A lone phenylalanine on a helix is the only aromatic residue in a site otherwise built from strands and loops. The target is a gamma-butyrobetaine hydroxylase-like N-terminal domain-containing protein from Actinomycetota, and the binder is an antibody Fv.

Target sequence: MSPSASERQPDVTDITIERATMELRLEFDDGLSGTIGLTELRLNCPCATCRAARQAGRAPWPTSNSQQTLELTDASLVGAWGLGITWNDGHATGIYPFASLHDWIRLGRPGFTPDSGLGN

Starting binder: VH: QVQLVQSGAEVKKPGSSVKVSCKASGYDFANSSDSWVRQAPGQGLEYLGIIFYINGLTNYNEKFKGRVTITADKSTSTAYMELSSLRSEDTAVYYCARREKPIIDDGEDTFVWGQGTMVTVSS VL: DVVMTQSPLSLPVTLGQPASISCRSSQSLVGGNGRIKLYWFQQRPGQSPRRLIYEGSNRDSGVPDRFSGSGSGTDFTLKISRVEAEDVGVYYCMQHLQATWTFGQGTKLEIK

The two are predicted to dock like this:
């Protein structure tokens, strides 16, 4: 007899960034798995600068009228709770909480909670 | 490439505990996991549990939950599996297995088994 | 729990002939991200297991191309196009859809 998945916060068990498909792939201990497109991650970056841009009705990327294709250049863990991403446009301030990424996959859209600390 | 070296064979009495170590040589990725699997003589493979290094999360086969404990010491790159309340049916070779992959995965992960540790439970 | 069923459990094969091992799961092994959580392992006599196939059909590094994996959903197959003497051993399928692993019973391949 297992407790309901809704009664505890799921933990991440696998993180993969596949640059060939431009996808972030995630797996969680509650059995949820899914993908988030890297472009969607960039457009929904939770950092203050990107939140302000979206609040003003502007896209956070592209940051110039260059036709540069978006590329992820680096990724790292932030403690046990988040994923930091560096982009080829120089943007590196976004830290994506695993709880927010779980909500995103579950809901099929960016689902940052008010308590995430880095969401919306 | 990762190599896993396990502790040596053990002979144990029923009712006691055994703790098997599994030391990794080479790079230790935070996005890695160690699993424990046993094989009784002449039998198939049986999963015991796993530890994920990203967050320290453990998951155990319910058959063994309550008797098995998996821990790790990241500073020494060593995982441990402890099985308590031993009985003769626990006589088996115990394996650790490591999955290693970087977060940016442009290729296959690596998956390596230790050499196995024979645990014999007899009176 | 996901139940994994292999067939046959014993597989005598003539050298140079093909071999085929079936693995069936009690539920689909396709994850939410479309990846197949089905793996094949080989255990030669007296040795630790080694991974042959990951995610349904991908050969691990150093595995000869005579080994191939196929299938999706609940039905999976490991094929050896031309059995060689070093292929003797026990073959296991395994699911990794959730954190818990489940192995099939094993298929013992022997040269007859």
């Amino acid at each position: 007899m297992s407790p309901s998945a809704s009664e505890r916060q799921p933990d991440v068990t696998d993180i993969t960034i596949e640059r060939a498909t431009m996808e972030l792939r995630l797996e969680f201990d509650d059995g949820l798995s899914g993908t988030i497109g890297l472009t969607e991650l960039r457009l929904n970056c939770p950092c203050a600068t990107c939140r302000a841009a979206r609040q003003a009705g502007r896209a956070p990327w592209p940051t110039s009228n260059s036709q540069q294709t978006l590329e992820l250049t680096d990724a790292s863990l932030v403690g046990a709770w988040g994923l930091g991403i560096t982009w080829n446009d120089g943007h590196a301030t976004g830290i994506y909480p695993f709880a927010s990424l779980h909500d995103w996959i579950r809901l099929g859209r960016p689902g940052f909670t008010p308590d995430s600390g880095l969401g919306n | 490439q990762v190599q896993l070296v396990q502790s040596g064979a053990e002979v144990k009495k029923p009712g006691s505990s055994v703790k098997v170590s599994c030391k990794a040589s080479g790079y230790d990725f935070a996005n890695s996991s160690d699993s424990w699997v046993r094989q009784a003589p002449g039998q198939g493979l049986e999963y015991l549990g796993i530890i994920f290094y990203i967050n320290g999360l453990t998951n155990y086969n319910e058959k063994f939950k309550g008797r098995v404990t998996i821990t790790a010491d990241k500073s020494t790159s060593t995982a441990y599996m402890e099985l308590s309340s031993l009985r003769s049916e626990d006589t088996a070779v115990y394996y650790c297995a490591r999955r290693e992959k970087p977060i940016i995965d442009d290729g296959e992960d690596t998956f390596v088994w230790g050499q196995g540790t024979m645990v014999t439970v007899s009176s | 729990d996901v139940v994994m069923t292999q067939s046959p459990l014993s597989l005598p094969v003539t050298l140079g002939q093909p071999a085929s091992i079936s693995c069936r799961s009690s539920q689909s092994l396709v994850g939410g991200n479309g990846r197949i959580k089905l793996y094949w392992f080989q255990q030669r006599p007296g040795q630790s297991p080694r991974r042959l196939i990951y995610e349904g059909s991908n050969r691990d590094s150093g595995v000869p191309d005579r080994f191939s994996g196929s299938g999706s959903g609940t039905d999976f197959t490991l094929k050896i196009s031309r059995v060689e003497a070093e292929d003797v051993g026990v073959y296991y399928c395994m699911q990794h859809l959730q954190a818990t692993w489940t192995f099939g019973q094993g298929t013992k391949l022997e040269i007859k």

Nothing here is measured: every structure and outcome is a computed prediction. Binder residues carry HC (heavy chain) or LC (light chain) and are numbered sequentially along each chain. Each variant is built on and compared with the reference, the best design so far, which at first is the starting binder.

Is LC G32T/K37L predicted to improve on the reference? No, it is a step backward. In CDR-L1, LC T32 still hydrogen-bonds to target S33, as the glycine backbone does. Leucine, however, cannot keep the salt bridge from LC K37 to target E27, and LC N33 leaves target G34. The missing charge pair is a plausible cause, though neither substitution is tested alone.

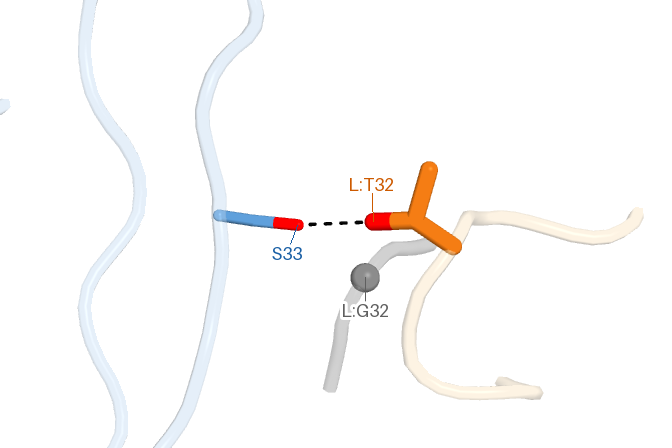
LC G32T beside target S33, with the old side chain in gray, the new in orange and the target in blue. Each close-up shows one of several predicted models, with close polar atoms joined by dashes; the text goes by what most predictions agree on, which may be fewer bonds.

Would HC K101P/T110V be a step backward? Yes, predicted binding worsens greatly, and the binder can no longer be placed with confidence. In the reference, HC K101 of CDR-H3 pairs with target D14 and hydrogen-bonds to target T16, while HC T110 has no lasting contact. Proline removes the charge and restricts the backbone, either of which could unsettle the loop.

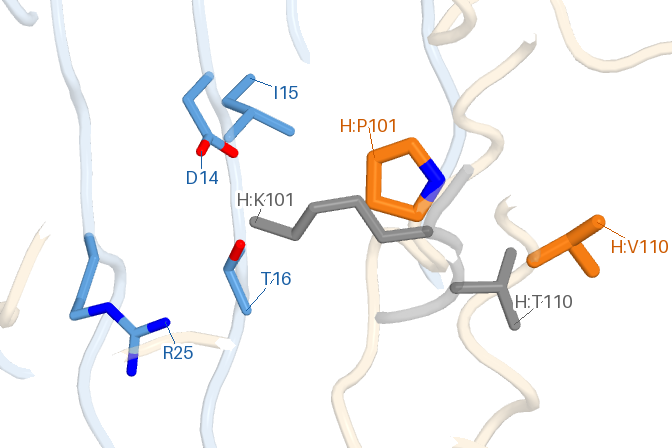
HC K101P/T110V, shown with target D14, I15, T16 and R25.

Is the binder improved by HC K101T/D106Y? It appears not; modelled binding is far worse, with no reliable placement. The substitutions remove the charges that link HC K101 to target D14 and HC D106 to target R19. Both variants lacking this lysine fare badly, which suggests that it matters, although each carries another change.

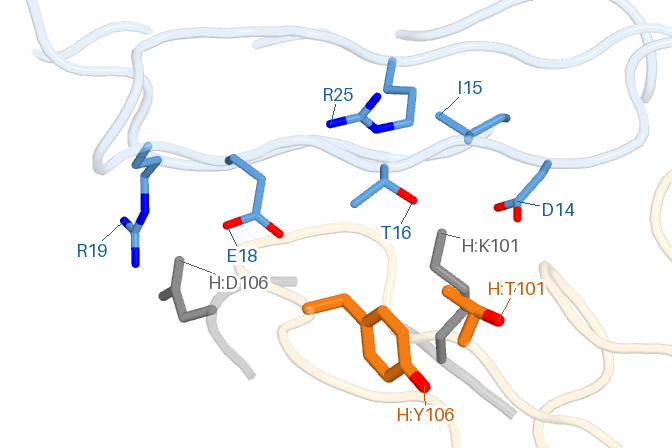
HC K101T/D106Y, shown with target D14, T16, E18 and R19.

Is HC D105L with LC N33I expected to be an improvement? No, it is a large step backward, and the bound arrangement becomes uncertain. In the reference, HC D105 lies against target T16 and pairs backbones with target I17, while LC N33 rests on target G34. Hydrophobic side chains may suit these largely polar surroundings poorly.

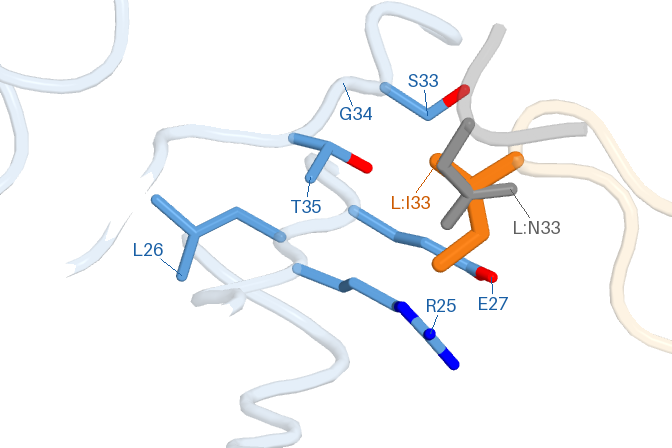
LC N33I, shown with target R25, E27, S33 and G34.

Would HC A30E/L57K with LC N33D/Q98K set the binder back? No, it is a predicted step forward and becomes the reference. LC D33 keeps the contact with target G34 and adds a salt bridge to target R25 and hydrogen bonds to target S33. HC K57 forms a salt bridge with target D11, where leucine only leans on target D11 and D29. LC K98 newly reaches target D30 and G31, and HC E30, like alanine, touches target L77. Better charge matching probably helps, but no single substitution can take the credit.

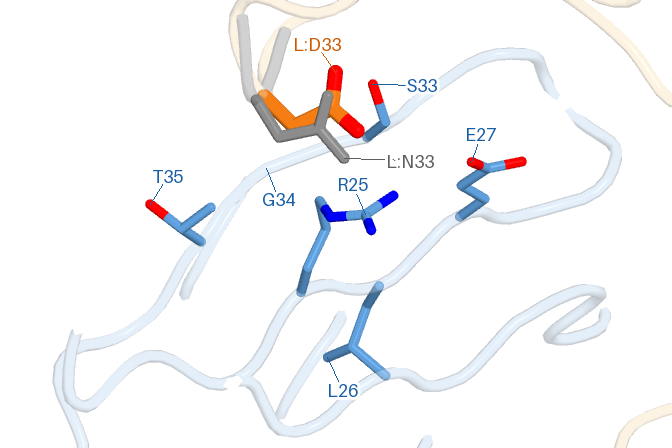
LC N33D, shown with target R25, E27, S33 and G34.

Does HC P102R/D105S improve the binder? It appears so in the prediction, and both substitutions are carried forward. Their own contacts do not explain why: HC R102 only grazes target I15, as proline does, and HC S105 keeps the backbone bond to target I17. Nearby, HC D106 gains a backbone bond to target I17 and HC K101 settles against target D14, so the loop may sit better along the strand.

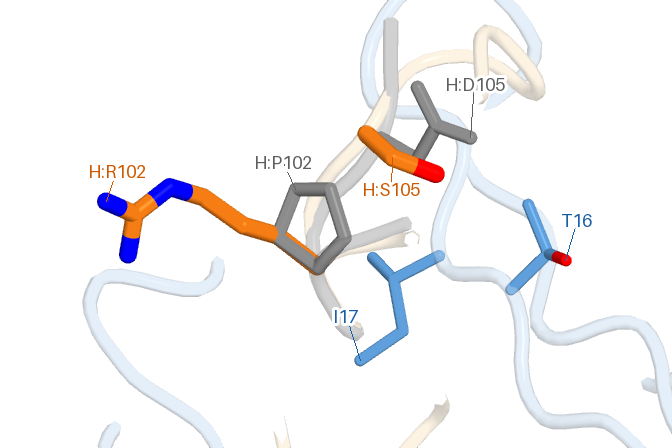
HC P102R/D105S, shown with target T16 and I17.

Is HC E30L/F52L/G107I with LC G32L predicted to beat the reference? No, it falls far behind, and the binder shifts on the target. HC L52 loses the ring's contact with target T13, and LC L32 loses the backbone bond to target S33. HC L30 stays on target L77, while HC I107, like the glycine, only skims the surface. Despite new polar contacts elsewhere, HC R99 loses its salt bridge to target D14. Bulk in place of the glycines may contribute to the shift.

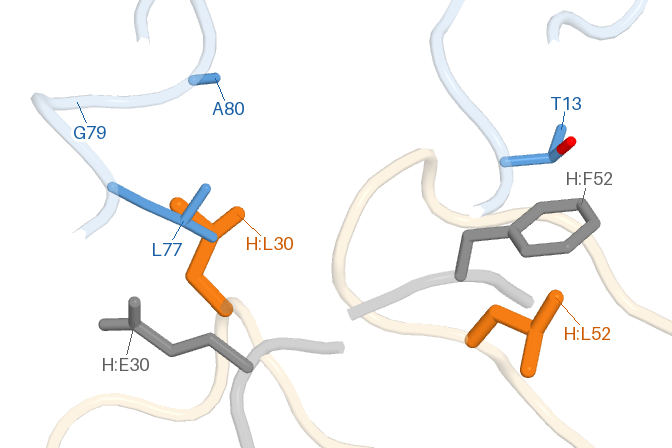
HC E30L/F52L, shown with target T13, L77, G79 and A80.

Would HC I54V/G107P be a step backward? Yes, computed binding worsens. HC I54 of CDR-H2 covers target V12 through I15 and L77, whereas the shorter valine reaches only target V12 and L77. HC P107 makes no stable contact, and neighboring HC D106 loses its bonds to the backbone of target I17 and R19. Thinner packing and a stiffer loop could both be responsible.

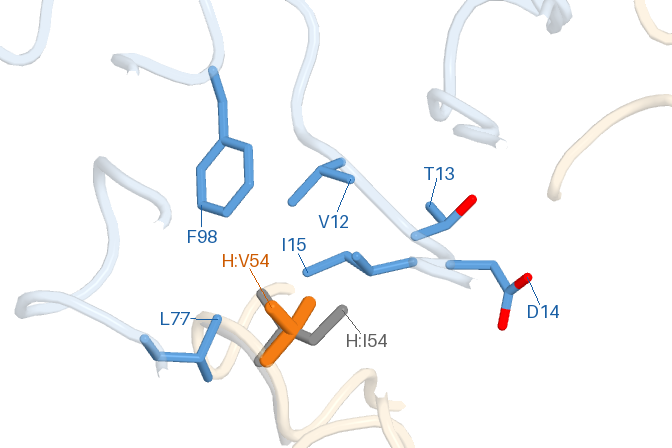
HC I54V, shown with target V12, I15, L77 and F98.

Is the binder improved by HC K57Y/D106K? It appears not; predicted binding worsens sharply. HC Y57 spreads from target D11 onto target T13 and D29, but offers these acids no positive charge. HC K106 gives up the bonds to target I17 and R19 and merely brushes target E18. A positive charge so near target R19 may be unwelcome.

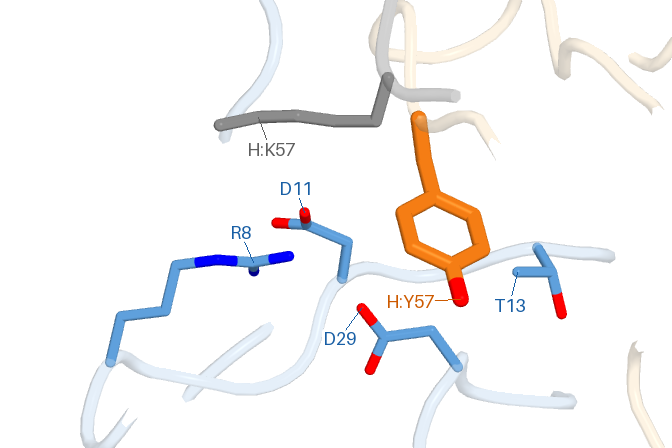
HC K57Y, shown with target R8, D11, T13 and D29.

Is HC N31H with LC R35G predicted to be an improvement? No, it is a step backward. In CDR-H1, HC H31 keeps the hydrogen bond to the backbone of target I15, but touches target D14 without bonding to it. LC G35 loses the arginine's salt bridge to target E18 and most of its contact with target R25. These lost polar links may explain the decline.

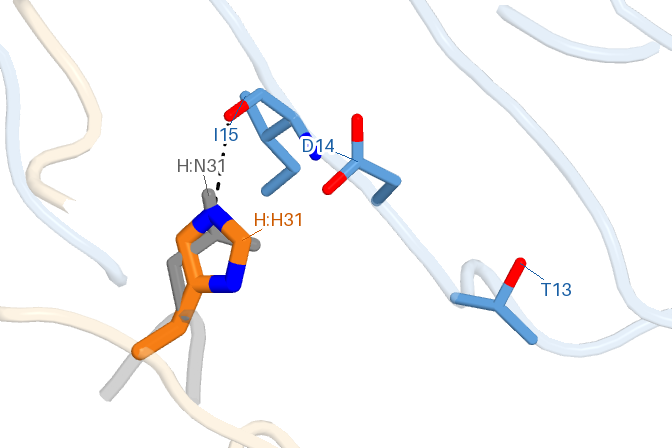
HC N31H, shown with target T13, D14 and I15.

Would HC E30Y/N31W/I54L with LC G32L set the binder back? Yes, modelled binding is much worse. HC Y30 leaves target L77, and HC W31 lies on target T13 and D14 without the asparagine's hydrogen bonds. HC L54 trades its broad patch for target A80, and LC L32 touches target L32 instead of bonding to target S33. Bonds to the backbone of target V12 and I17 also vanish, suggesting that the new shapes prevent a close fit.

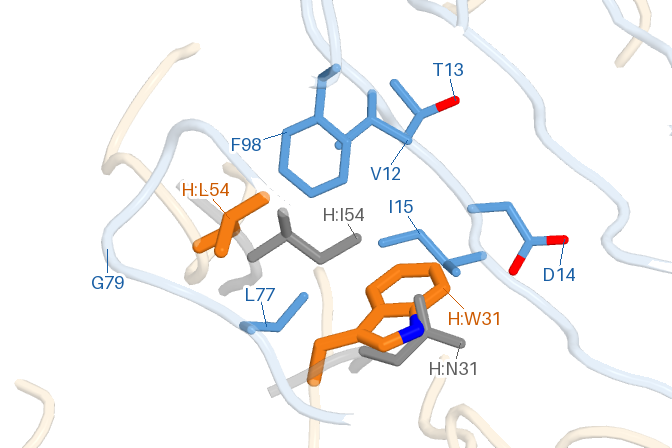
HC N31W/I54L, shown with target V12, T13, D14, I15 and L77.

Does HC E30P with LC D33N improve the binder? It appears not; predicted binding drops steeply. HC P30 still touches target L77. LC N33 stays on target S33 and G34, but loses the salt bridge to target R25 and some hydrogen bonding, while LC R35 parts from target E18. Since asparagine is nearly aspartate's shape, this points to the charge, though the proline may also cost something.

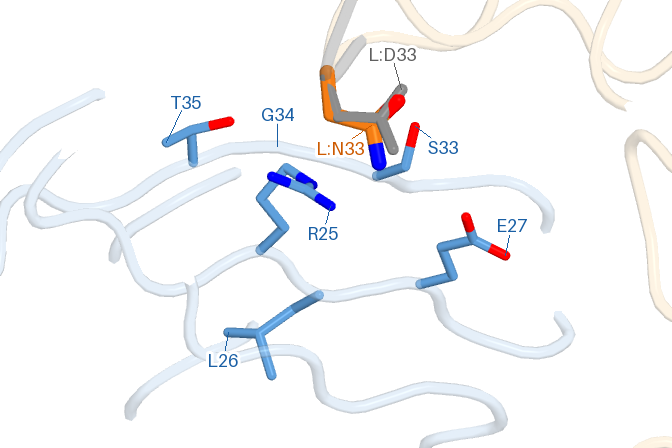
LC D33N, shown with target R25, E27, S33 and G34.

Is HC I54M/R102Y/I103V with LC K37D expected to beat the reference? No, it is far worse, and no dependable complex emerges. In the reference, HC I54 and HC I103 both press on target L77, the latter also on target I17, while HC R102 hardly meets the target. Reshaping that packing could hurt, as could turning LC K37 into an acid opposite its partner, target E27.

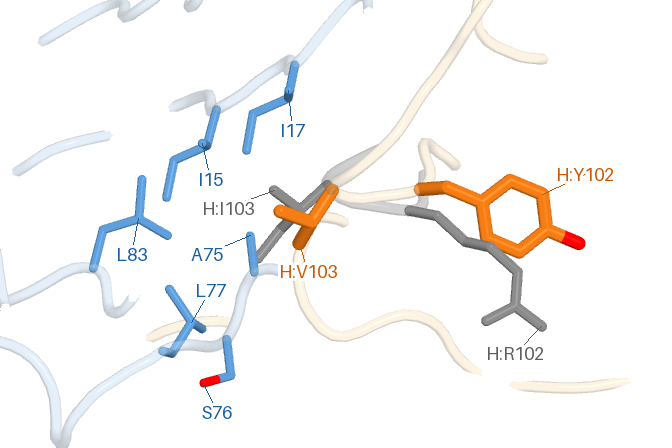
HC R102Y/I103V, shown with target I15, I17, L77 and L83.

Would HC K57N with LC D33R be a step backward? Yes, computed binding worsens greatly. HC N57 remains against target D11 and adds a hydrogen bond to it. LC R33 finds target E23 and T35, but loses the bonds to target S33 and brings a positive charge beside target R25. Repulsion in place of attraction is a likely contributor.

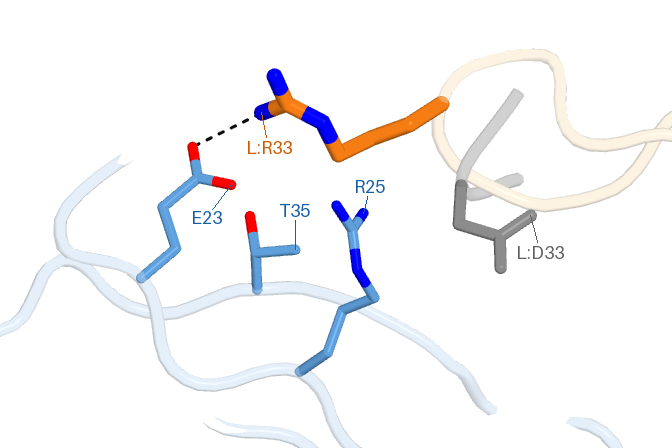
LC D33R, with the old binder laid onto the new pose, near target E23, R25 and T35.

Is the binder improved by HC N31I with LC L97F? It appears so in the prediction, and this variant becomes the reference. HC I31 gives up the asparagine's hydrogen bonds but stays against target I15, a fitting hydrophobic partner. LC F97, like leucine, scarcely reaches target G31. Elsewhere HC E30 leaves target L77, while HC I54 meets target F98, HC I103 meets target A75 and HC K101 bonds to the backbone of target I15. The gain may come from this closer overall seating.

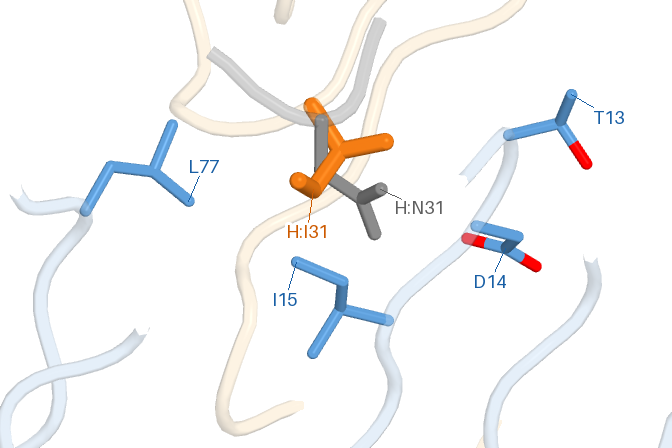
HC N31I, shown with target T13, D14, I15 and L77.

That variant is the best overall, with a confidently modelled interface and predicted binding far better than the starting binder's. It carries HC A30E/N31I/L57K/P102R/D105S and LC N33D/L97F/Q98K.

Final binder: VH: QVQLVQSGAEVKKPGSSVKVSCKASGYDFEISSDSWVRQAPGQGLEYLGIIFYINGKTNYNEKFKGRVTITADKSTSTAYMELSSLRSEDTAVYYCARREKRIISDGEDTFVWGQGTMVTVSS VL: DVVMTQSPLSLPVTLGQPASISCRSSQSLVGGDGRIKLYWFQQRPGQSPRRLIYEGSNRDSGVPDRFSGSGSGTDFTLKISRVEAEDVGVYYCMQHFKATWTFGQGTKLEIK

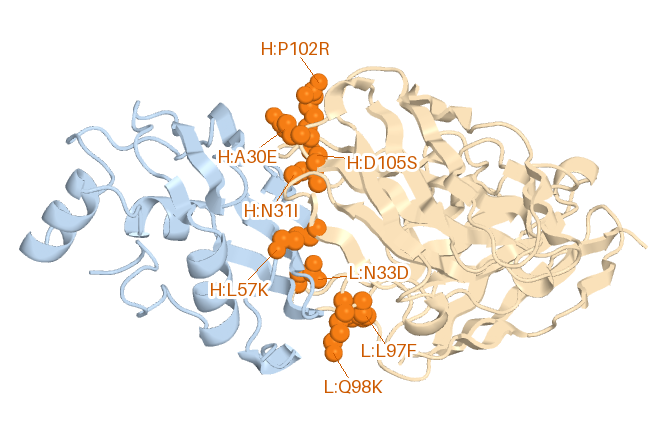
The whole final complex, with the target in pale blue, the binder in pale orange and the side chains that differ from the start as orange spheres.

What, then, does this target want from a binder? Because the substitutions come in groups, each preference is an inference. The predictions favor a CDR-H3 whose backbone pairs with target I17 through HC I103, HC S105 and HC D106. They favor isoleucines at HC 31, 54, 103 and 104 over the hydrophobic surface around target V12, I15, I17, L72 and L77, with the ring of HC F52 on target T13.

Around that core, they favor matched charges: HC R99 and HC K101 for target D14, HC K57 for target D11, LC R35 for target E18, LC K37 for target E27, and the acid LC D33 for target R25. They disfavor variants that remove or reverse these charges, reshape HC I54, or replace the glycines at LC 32 and HC 107.